User: The target is a HigB family toxin from a type II toxin-antitoxin system of Bacteroidota, and the binder is a 79-residue minibinder.

Target: MKKSFMRVIKIKTLRDYWEREPNAKVGLQLWYKKIISRRWANSNEVIENFPGADTVGNNRIVFNIRRNDYRLIVKFQYEIQTCYVRFIDTHKEYDKIKDASTI

Starting design: NLQQLEEKLADLREYGRKAMEEGREYAAEVEELIRTRGFSEGLKRDSRASIRDYYADVIENQRELPEVEQQVAEARQQQ

The two are predicted to dock like this:
């Protein structure tokens, strides 16, 4: 039985952002390539492989992109190896979020 | 600029090429998991919604493709 690697919904969300914010492009592309390169069993495994990443509740992980410049929130559904882009913006915009688990 | 447009075109084409085969495999894998694992009713709904979201993403990607192809062609003529 074939087992799929992690899928990201939607890559267009990331592409639209880095077309507006070119400084985020390389970091987002590196994140994308790494996340789709394998299956991920759980959030601990993901966090161990992404420096500065942390859980924020409700199956969401926040990632640091280009050091501390940008924040990426992704919701994971490990049972079907799928994740959803929920938020991508500067750390300043991220700091305005009251409850990241609801994004 | 032309280089950014060409990169975007290549990305859209590569995504589109893979999406049909991968979509059928994805849907089959998810439905097999639903049949064989003890998914809650909520997880079943969420898993099936993810299949729909995948195909919606594919459709959106394919709608953008002709516009980007035209933009590349126009930019190349200006060079």
């Amino acid at each position: 039985m074939k087992k799929s690697f992690m899928r990201v919904i939607k890559i267009k969300t990331l592409r639209d952002y880095w077309e507006r914010e070119p400084n985020a492009k390389v970091g987002l592309q590196l994140w994308y390539k790494k996340i789709i390169s394998r299956r991920w069993a759980n959030s601990n495994e993901v966090i161990e492989n992404f420096p500065g990443a942390d859980t924020v509740g409700n199956n969401r992980i926040v990632f640091n992109i280009r050091r501390n410049d940008y924040r990426l929130i992704v919701k994971f559904q490990y049972e079907i190896q799928t994740c959803y882009v929920r938020f991508i913006d500067t750390h300043k915009e991220y700091d305005k979020i009251k409850d990241a688990s609801t994004i | 600029n032309l280089q950014q447009l060409e990169e975007k075109l290549a990305d859209l084409r590569e995504y589109g090429r893979k999406a049909m085969e991968e979509g059928r495999e994805y849907a089959a894998e998810v439905e097999e998991l639903i049949r064989t694992r003890g998914f809650s009713e909520g997880l079943k709904r969420d898993s099936r919604a993810s299949i729909r979201d995948y195909y919606a993403d594919v459709i959106e990607n394919q709608r953008e493709l002709p516009e980007v192809e035209q933009q590349v062609a126009e930019a190349r003529q200006q060079q």

How does the binder sit?

Expert: Every structure and outcome described here is a computed prediction, not a laboratory measurement.

The binder's third helix supplies much of the interface. Its L43, S47, S50 and D53 lie across a target patch formed by I9, Q77, E79, I80 and Y84, while its acidic D57, E60 and E64 meet target K10 and K12. From the second helix, Y26 and V30 rest against target R7 and I80. From the first, E7 and K8 form salt bridges with target K25 and E19.

User: What does E64D do?

Expert: It comes out about level with the starting design, which stays in place. Aspartate is one carbon shorter but keeps the charge, and this third-helix position still pairs with target K12.

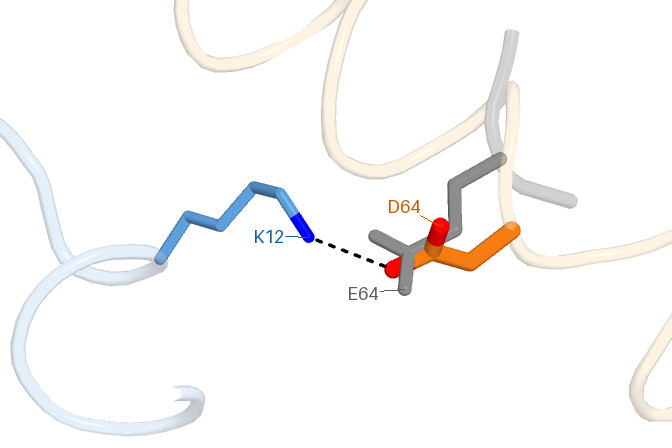
E64D is shown beside target K12, with the old side chain in gray, the new one in orange and the target residue in blue. The close-ups each come from a single predicted structure, whose polar contacts are dashed; the text goes by what most predictions agree on, which may be fewer bonds.

User: And D11P?

Expert: This mutation is predicted to destabilize the complex greatly and is dropped. D11, in the binder's first helix, only grazes target R15, yet with proline there the binder cannot be placed reliably. Proline lacks the backbone NH that a helix uses for hydrogen bonding, so a disrupted helix is the likely cause.

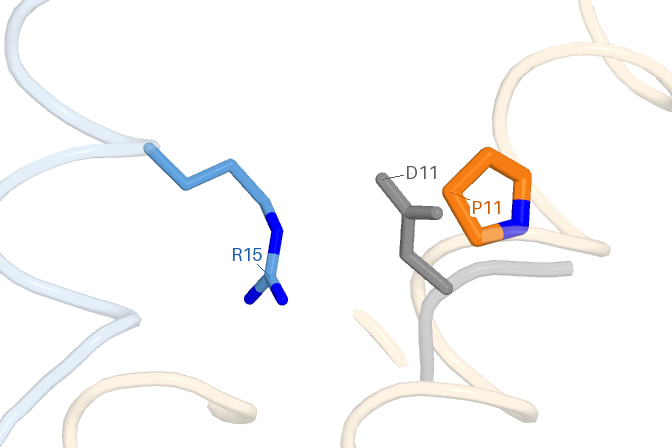
The D11P variant is laid onto the earlier design's pose, with target R15 drawn.

User: What about S50A?

Expert: It comes out ahead in the prediction and becomes the best design so far. In the third helix, serine hydrogen-bonds to target Q77 and Y84, whereas alanine lightly brushes target I9, I80, T82 and Y84. Those surroundings are largely nonpolar, so a methyl group may suit them better than a hydroxyl that must shed its water. Elsewhere, binder Y15 settles against target I11, and binder E22 pairs with target R7.

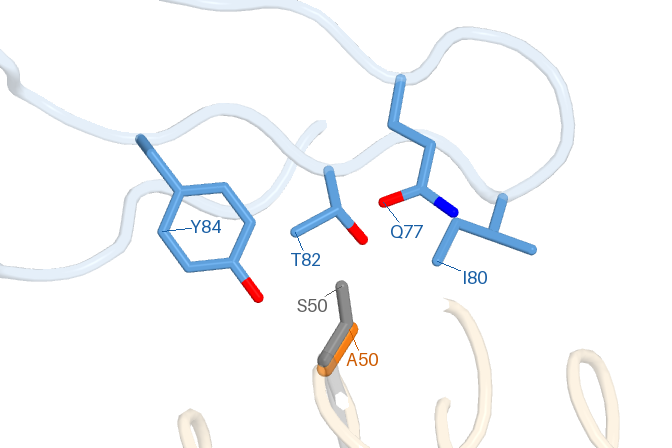
S50A is shown with target Q77, I80, T82 and Y84.

User: Keeping A50, what happens with Y15F and R17P together?

Expert: The variant is far superior by the score, and both mutations are carried forward. They lie in the loop after the binder's first helix. Where tyrosine leans only on target I11, phenylalanine nestles among target I11, W18, Q29, Y32 and K33, with a backbone hydrogen bond to target R15. Binder R17 has no lasting partner, and P17 just reaches target I11.

Binder D11 also gains a hydrogen bond and packing with target W18, and takes over from binder E7 as the partner of target K25. Losing the hydroxyl may let the ring bury itself, and proline may stiffen the loop, but this variant cannot divide the credit.

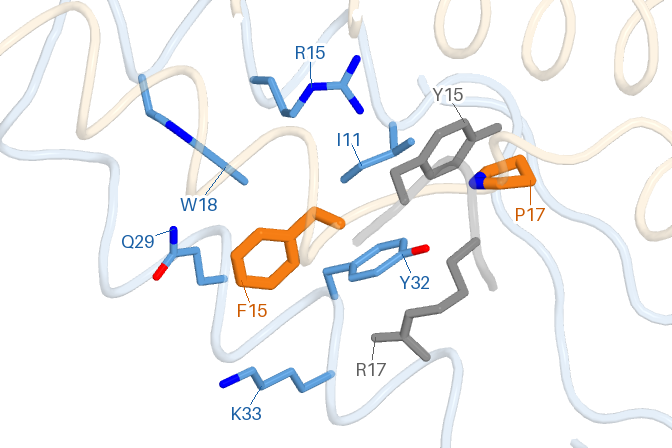
Y15F and R17P are shown with target I11, R15, W18, Q29, Y32 and K33, the old binder laid onto the new pose.

User: How does N61H with Q77A fare on that design?

Expert: The prediction hardly moves, and neither is kept. Both are in the binder's third helix. Histidine trades the hydrogen bond from N61 to target R15 for a glancing contact, suggesting that this bond matters little. Binder position 77 does not engage the target with either side chain.

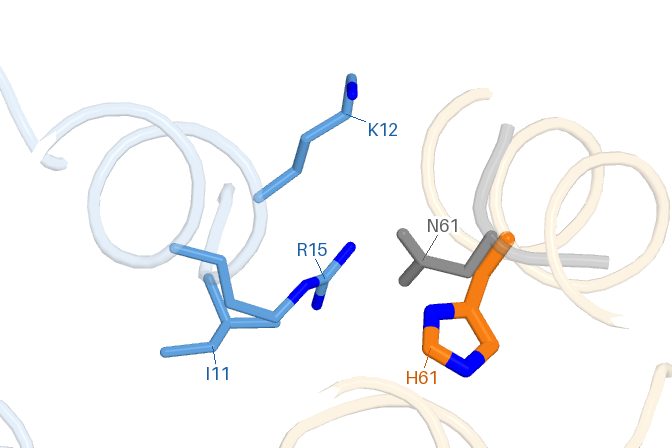
N61H is shown with target I11, K12 and R15.

User: And R63E with Q77A?

Expert: That pair falls far behind the best design so far in the prediction. Neither third-helix position holds on to the target before or after, but binder D11 loses target W18, and binder K8 no longer lies against target E19. The effect appears indirect, and the pair alone cannot show which mutation is responsible.

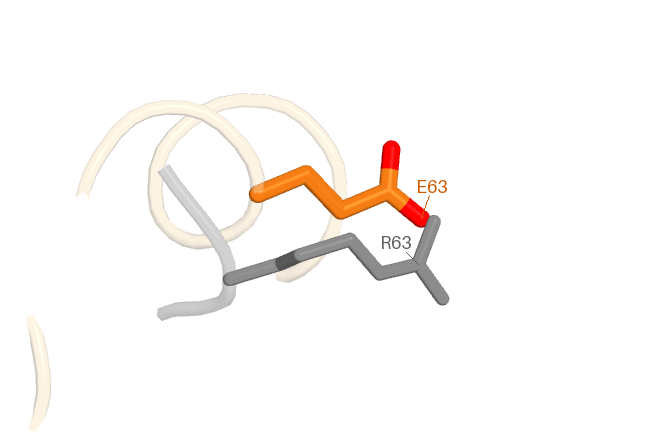
R63E is shown, with no target residue close enough to draw.

User: What about A19G with N61H?

Expert: It roughly ties with the best design so far and is not adopted. Binder loop position 19 has no regular partner as alanine or glycine, and H61 again only skims target R15. Binder F15 exchanges its packing against target I11 for packing against R15.

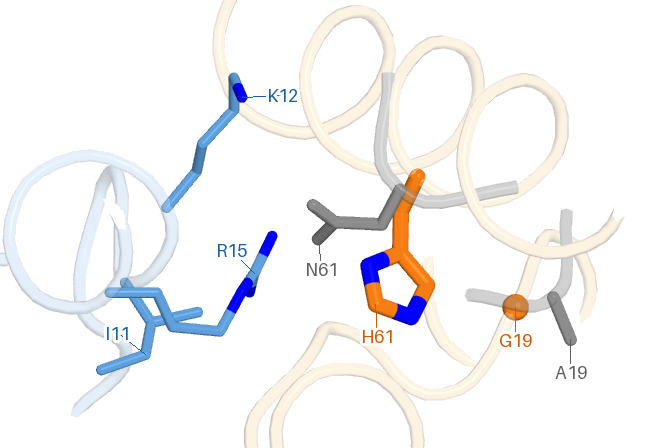
N61H and A19G are shown with target I11, K12 and R15.

User: What does K18G do?

Expert: Predicted stability is about unchanged, so lysine stays. Neither residue at this binder loop position makes a lasting target contact. The hydrogen bond from binder N61 to target R15 disappears, again at no evident cost.

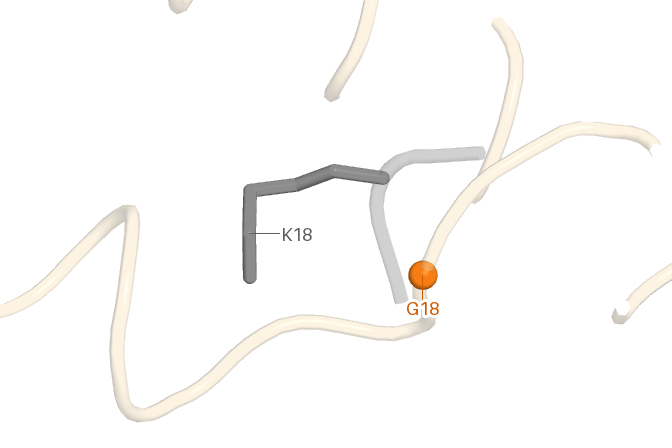
K18G is shown, with no target residue in drawing range.

User: And E64R?

Expert: It is predicted to destabilize the complex severely. In the best design so far, binder E64 forms salt bridges with target K12 and R15. Arginine gives up both and brings a positive charge close to K12, while binder D11 loses target W18. Since aspartate is tolerated here in the starting design, negative charge probably matters more than exact length.

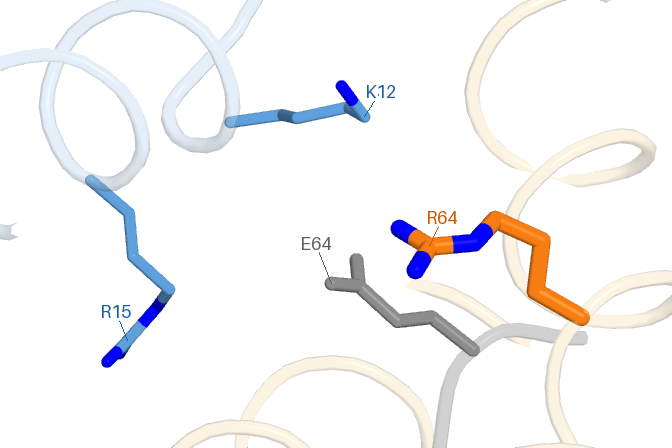
E64R is shown with target K12 and R15.

User: How does A19G do alone?

Expert: It is about even by the score and is left out. This binder loop position stays free of the target either way, so its methyl group seems dispensable.

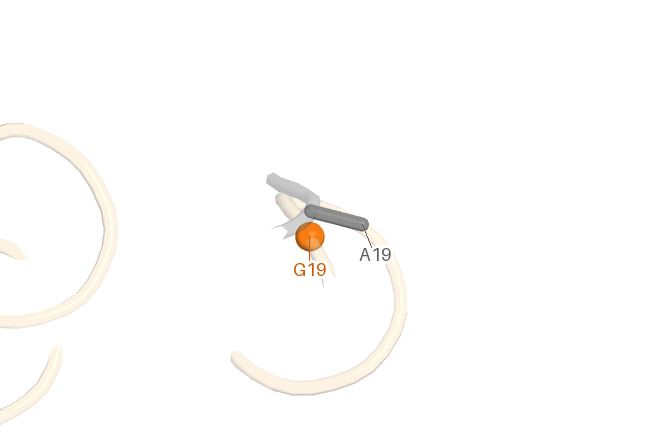
A19G is shown, with no target residue near enough to appear.

User: What about Y55R with R63E?

Expert: This variant is far inferior by the score. Neither third-helix position has a steady target partner before or after, yet the binder shifts its pose. Its D11 parts from target W18, and its E14 loses a salt bridge with target K33.

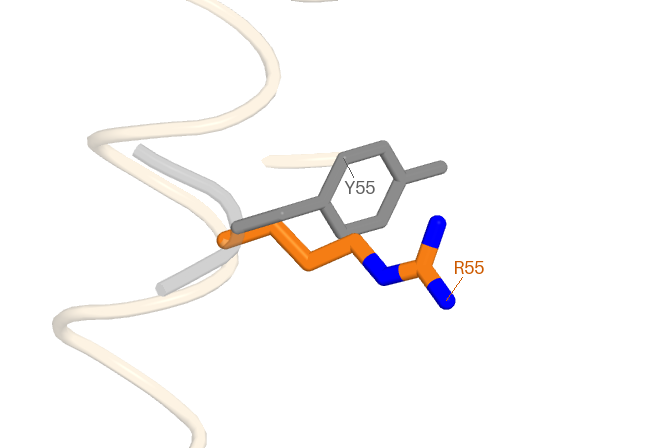
Y55R is shown, with no target residue close enough to draw.

User: And R63E by itself?

Expert: It comes out far behind in the prediction, so it could account for much of the loss in both pairs containing it. The contacts do not explain why: position 63 stays off the target, while binder Y26 loses its packing against target T82 and binder E25 gains a salt bridge with target K2. Arginine may help support the fold of this acidic binder, but that is conjecture.

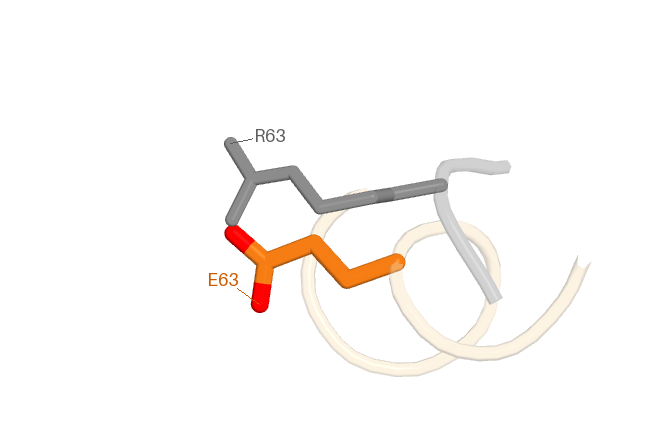
R63E is shown, with no target residue in drawing range.

User: And Y55R by itself?

Expert: It too is predicted to destabilize the complex greatly. Neither side chain engages the target, but binder D11 and E14 again lose target W18 and K33. Perhaps the tyrosine packs within the binder and helps position the first helix.

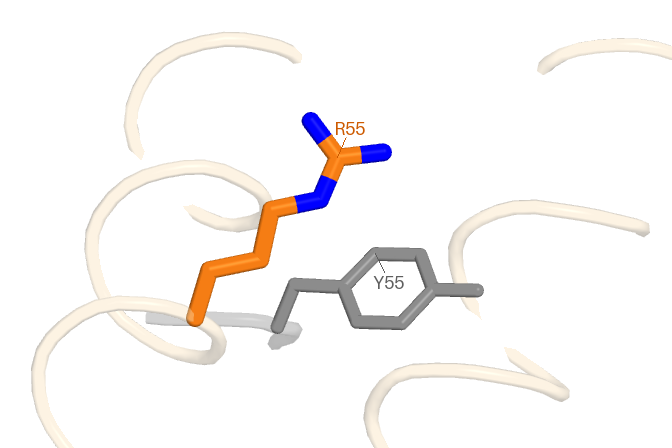
Y55R is shown, with no target residue near enough to appear.

User: What does F15N do?

Expert: The prediction puts it far behind the best design so far. Small, polar asparagine keeps none of the ring's contacts with target I11, W18, Q29, Y32 and K33, and the backbone hydrogen bond to target R15 goes too. Binder D11 also lets go of target W18. This suggests that phenylalanine anchors the loop and the neighboring end of the first helix.

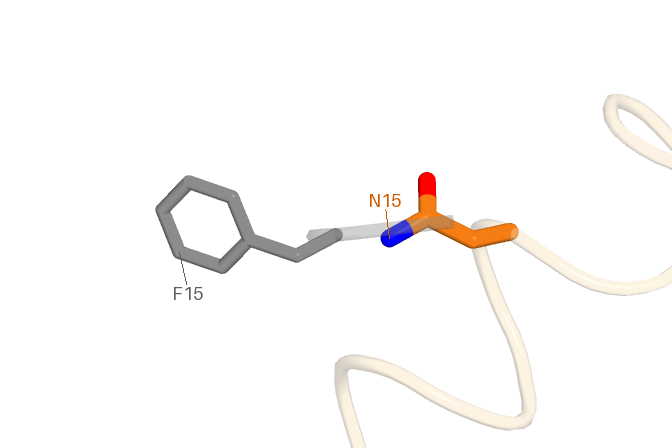
F15N is shown with the old binder laid onto the new pose and no target residue close enough to draw.

User: How about K18G with N61H?

Expert: The pair makes little difference to the score and is not kept. Binder loop position 18 remains without a partner, and H61 again replaces the hydrogen bond to target R15 with a faint contact.

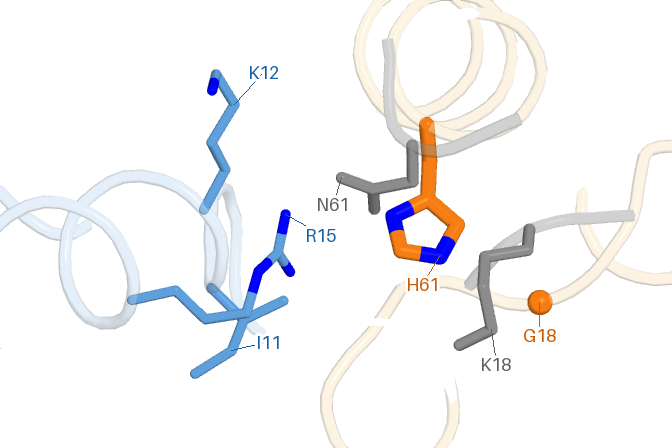
N61H and K18G are shown with target I11, K12 and R15.

User: And the binder's Q77A alone?

Expert: It comes out about level, so glutamine stays. Near the end of the third helix, neither side chain holds the target. This points to R63E as the harmful member of their earlier pairing.

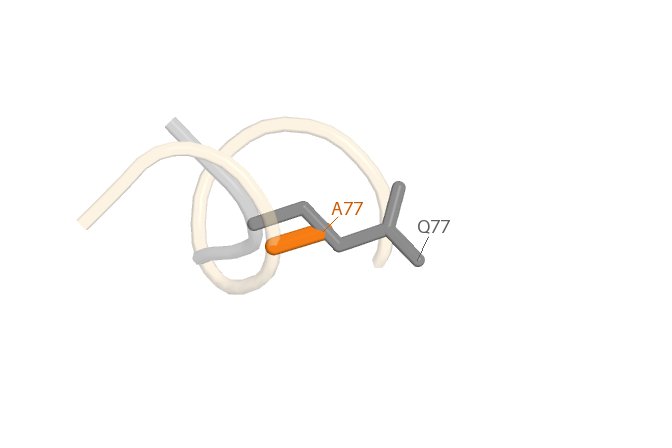
Binder Q77A is shown, with no target residue in drawing range.

User: What happens with F15Y and Y26M?

Expert: The variant is inferior by the score. In the binder loop, tyrosine retains only target I11, and binder D11 loses target W18 and K25. In the second helix, methionine still lies against target R7 and T82 but lacks the hydrogen bond from Y26 to T82. The loop loses contacts even with P17 present, which suggests that the hydroxyl at position 15 fits poorly, though either mutation could contribute to the outcome.

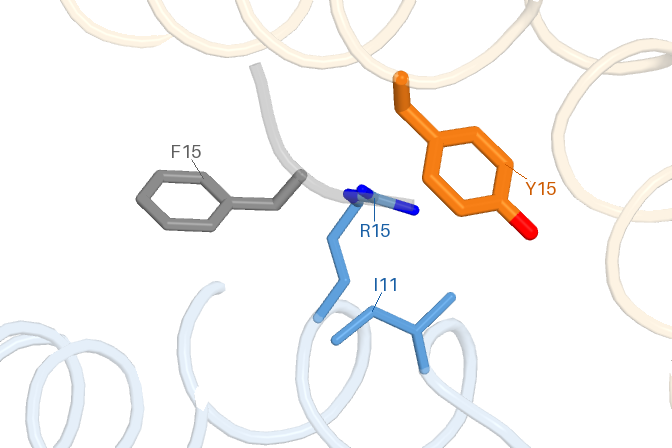
F15Y is shown with target I11 and R15, the old binder laid onto the new pose.

User: Which design is best overall?

Expert: The one carrying Y15F, R17P and S50A comes out far ahead of the start, with a confidently predicted interface.

Final design: NLQQLEEKLADLREFGPKAMEEGREYAAEVEELIRTRGFSEGLKRDSRAAIRDYYADVIENQRELPEVEQQVAEARQQQ

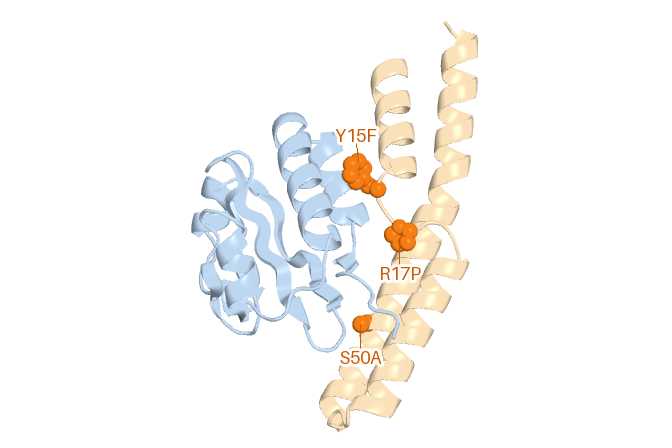
The whole final complex is shown with the target in pale blue, the binder in pale orange and the side chains changed by Y15F, R17P and S50A as orange spheres.

User: What does this target want from a binder?

Expert: The predictions favor a nonpolar aromatic ring at binder position 15, set among target I11, W18 and Y32, with binder D11 and E14 pairing with target K25 and K33 nearby. P17 accompanies that arrangement, though its own contribution is untested. They also favor alanine over serine at binder position 50, beside target I80 and Y84, and an acidic side chain at 64, facing target K12 and R15. Binder Y26 and Y54 cover target R7, while binder V30, L33 and F39 gather around target I80, although none of these is mutated alone.

Binder positions 18, 19, 61 and 77 tolerate the mutations tried without benefit. The predictions argue against proline at 11 in the first helix, asparagine and possibly tyrosine at 15, and a positive charge at 64. They also strongly disfavor Y55R and R63E, so a binder residue that makes no target contact is not necessarily free to change.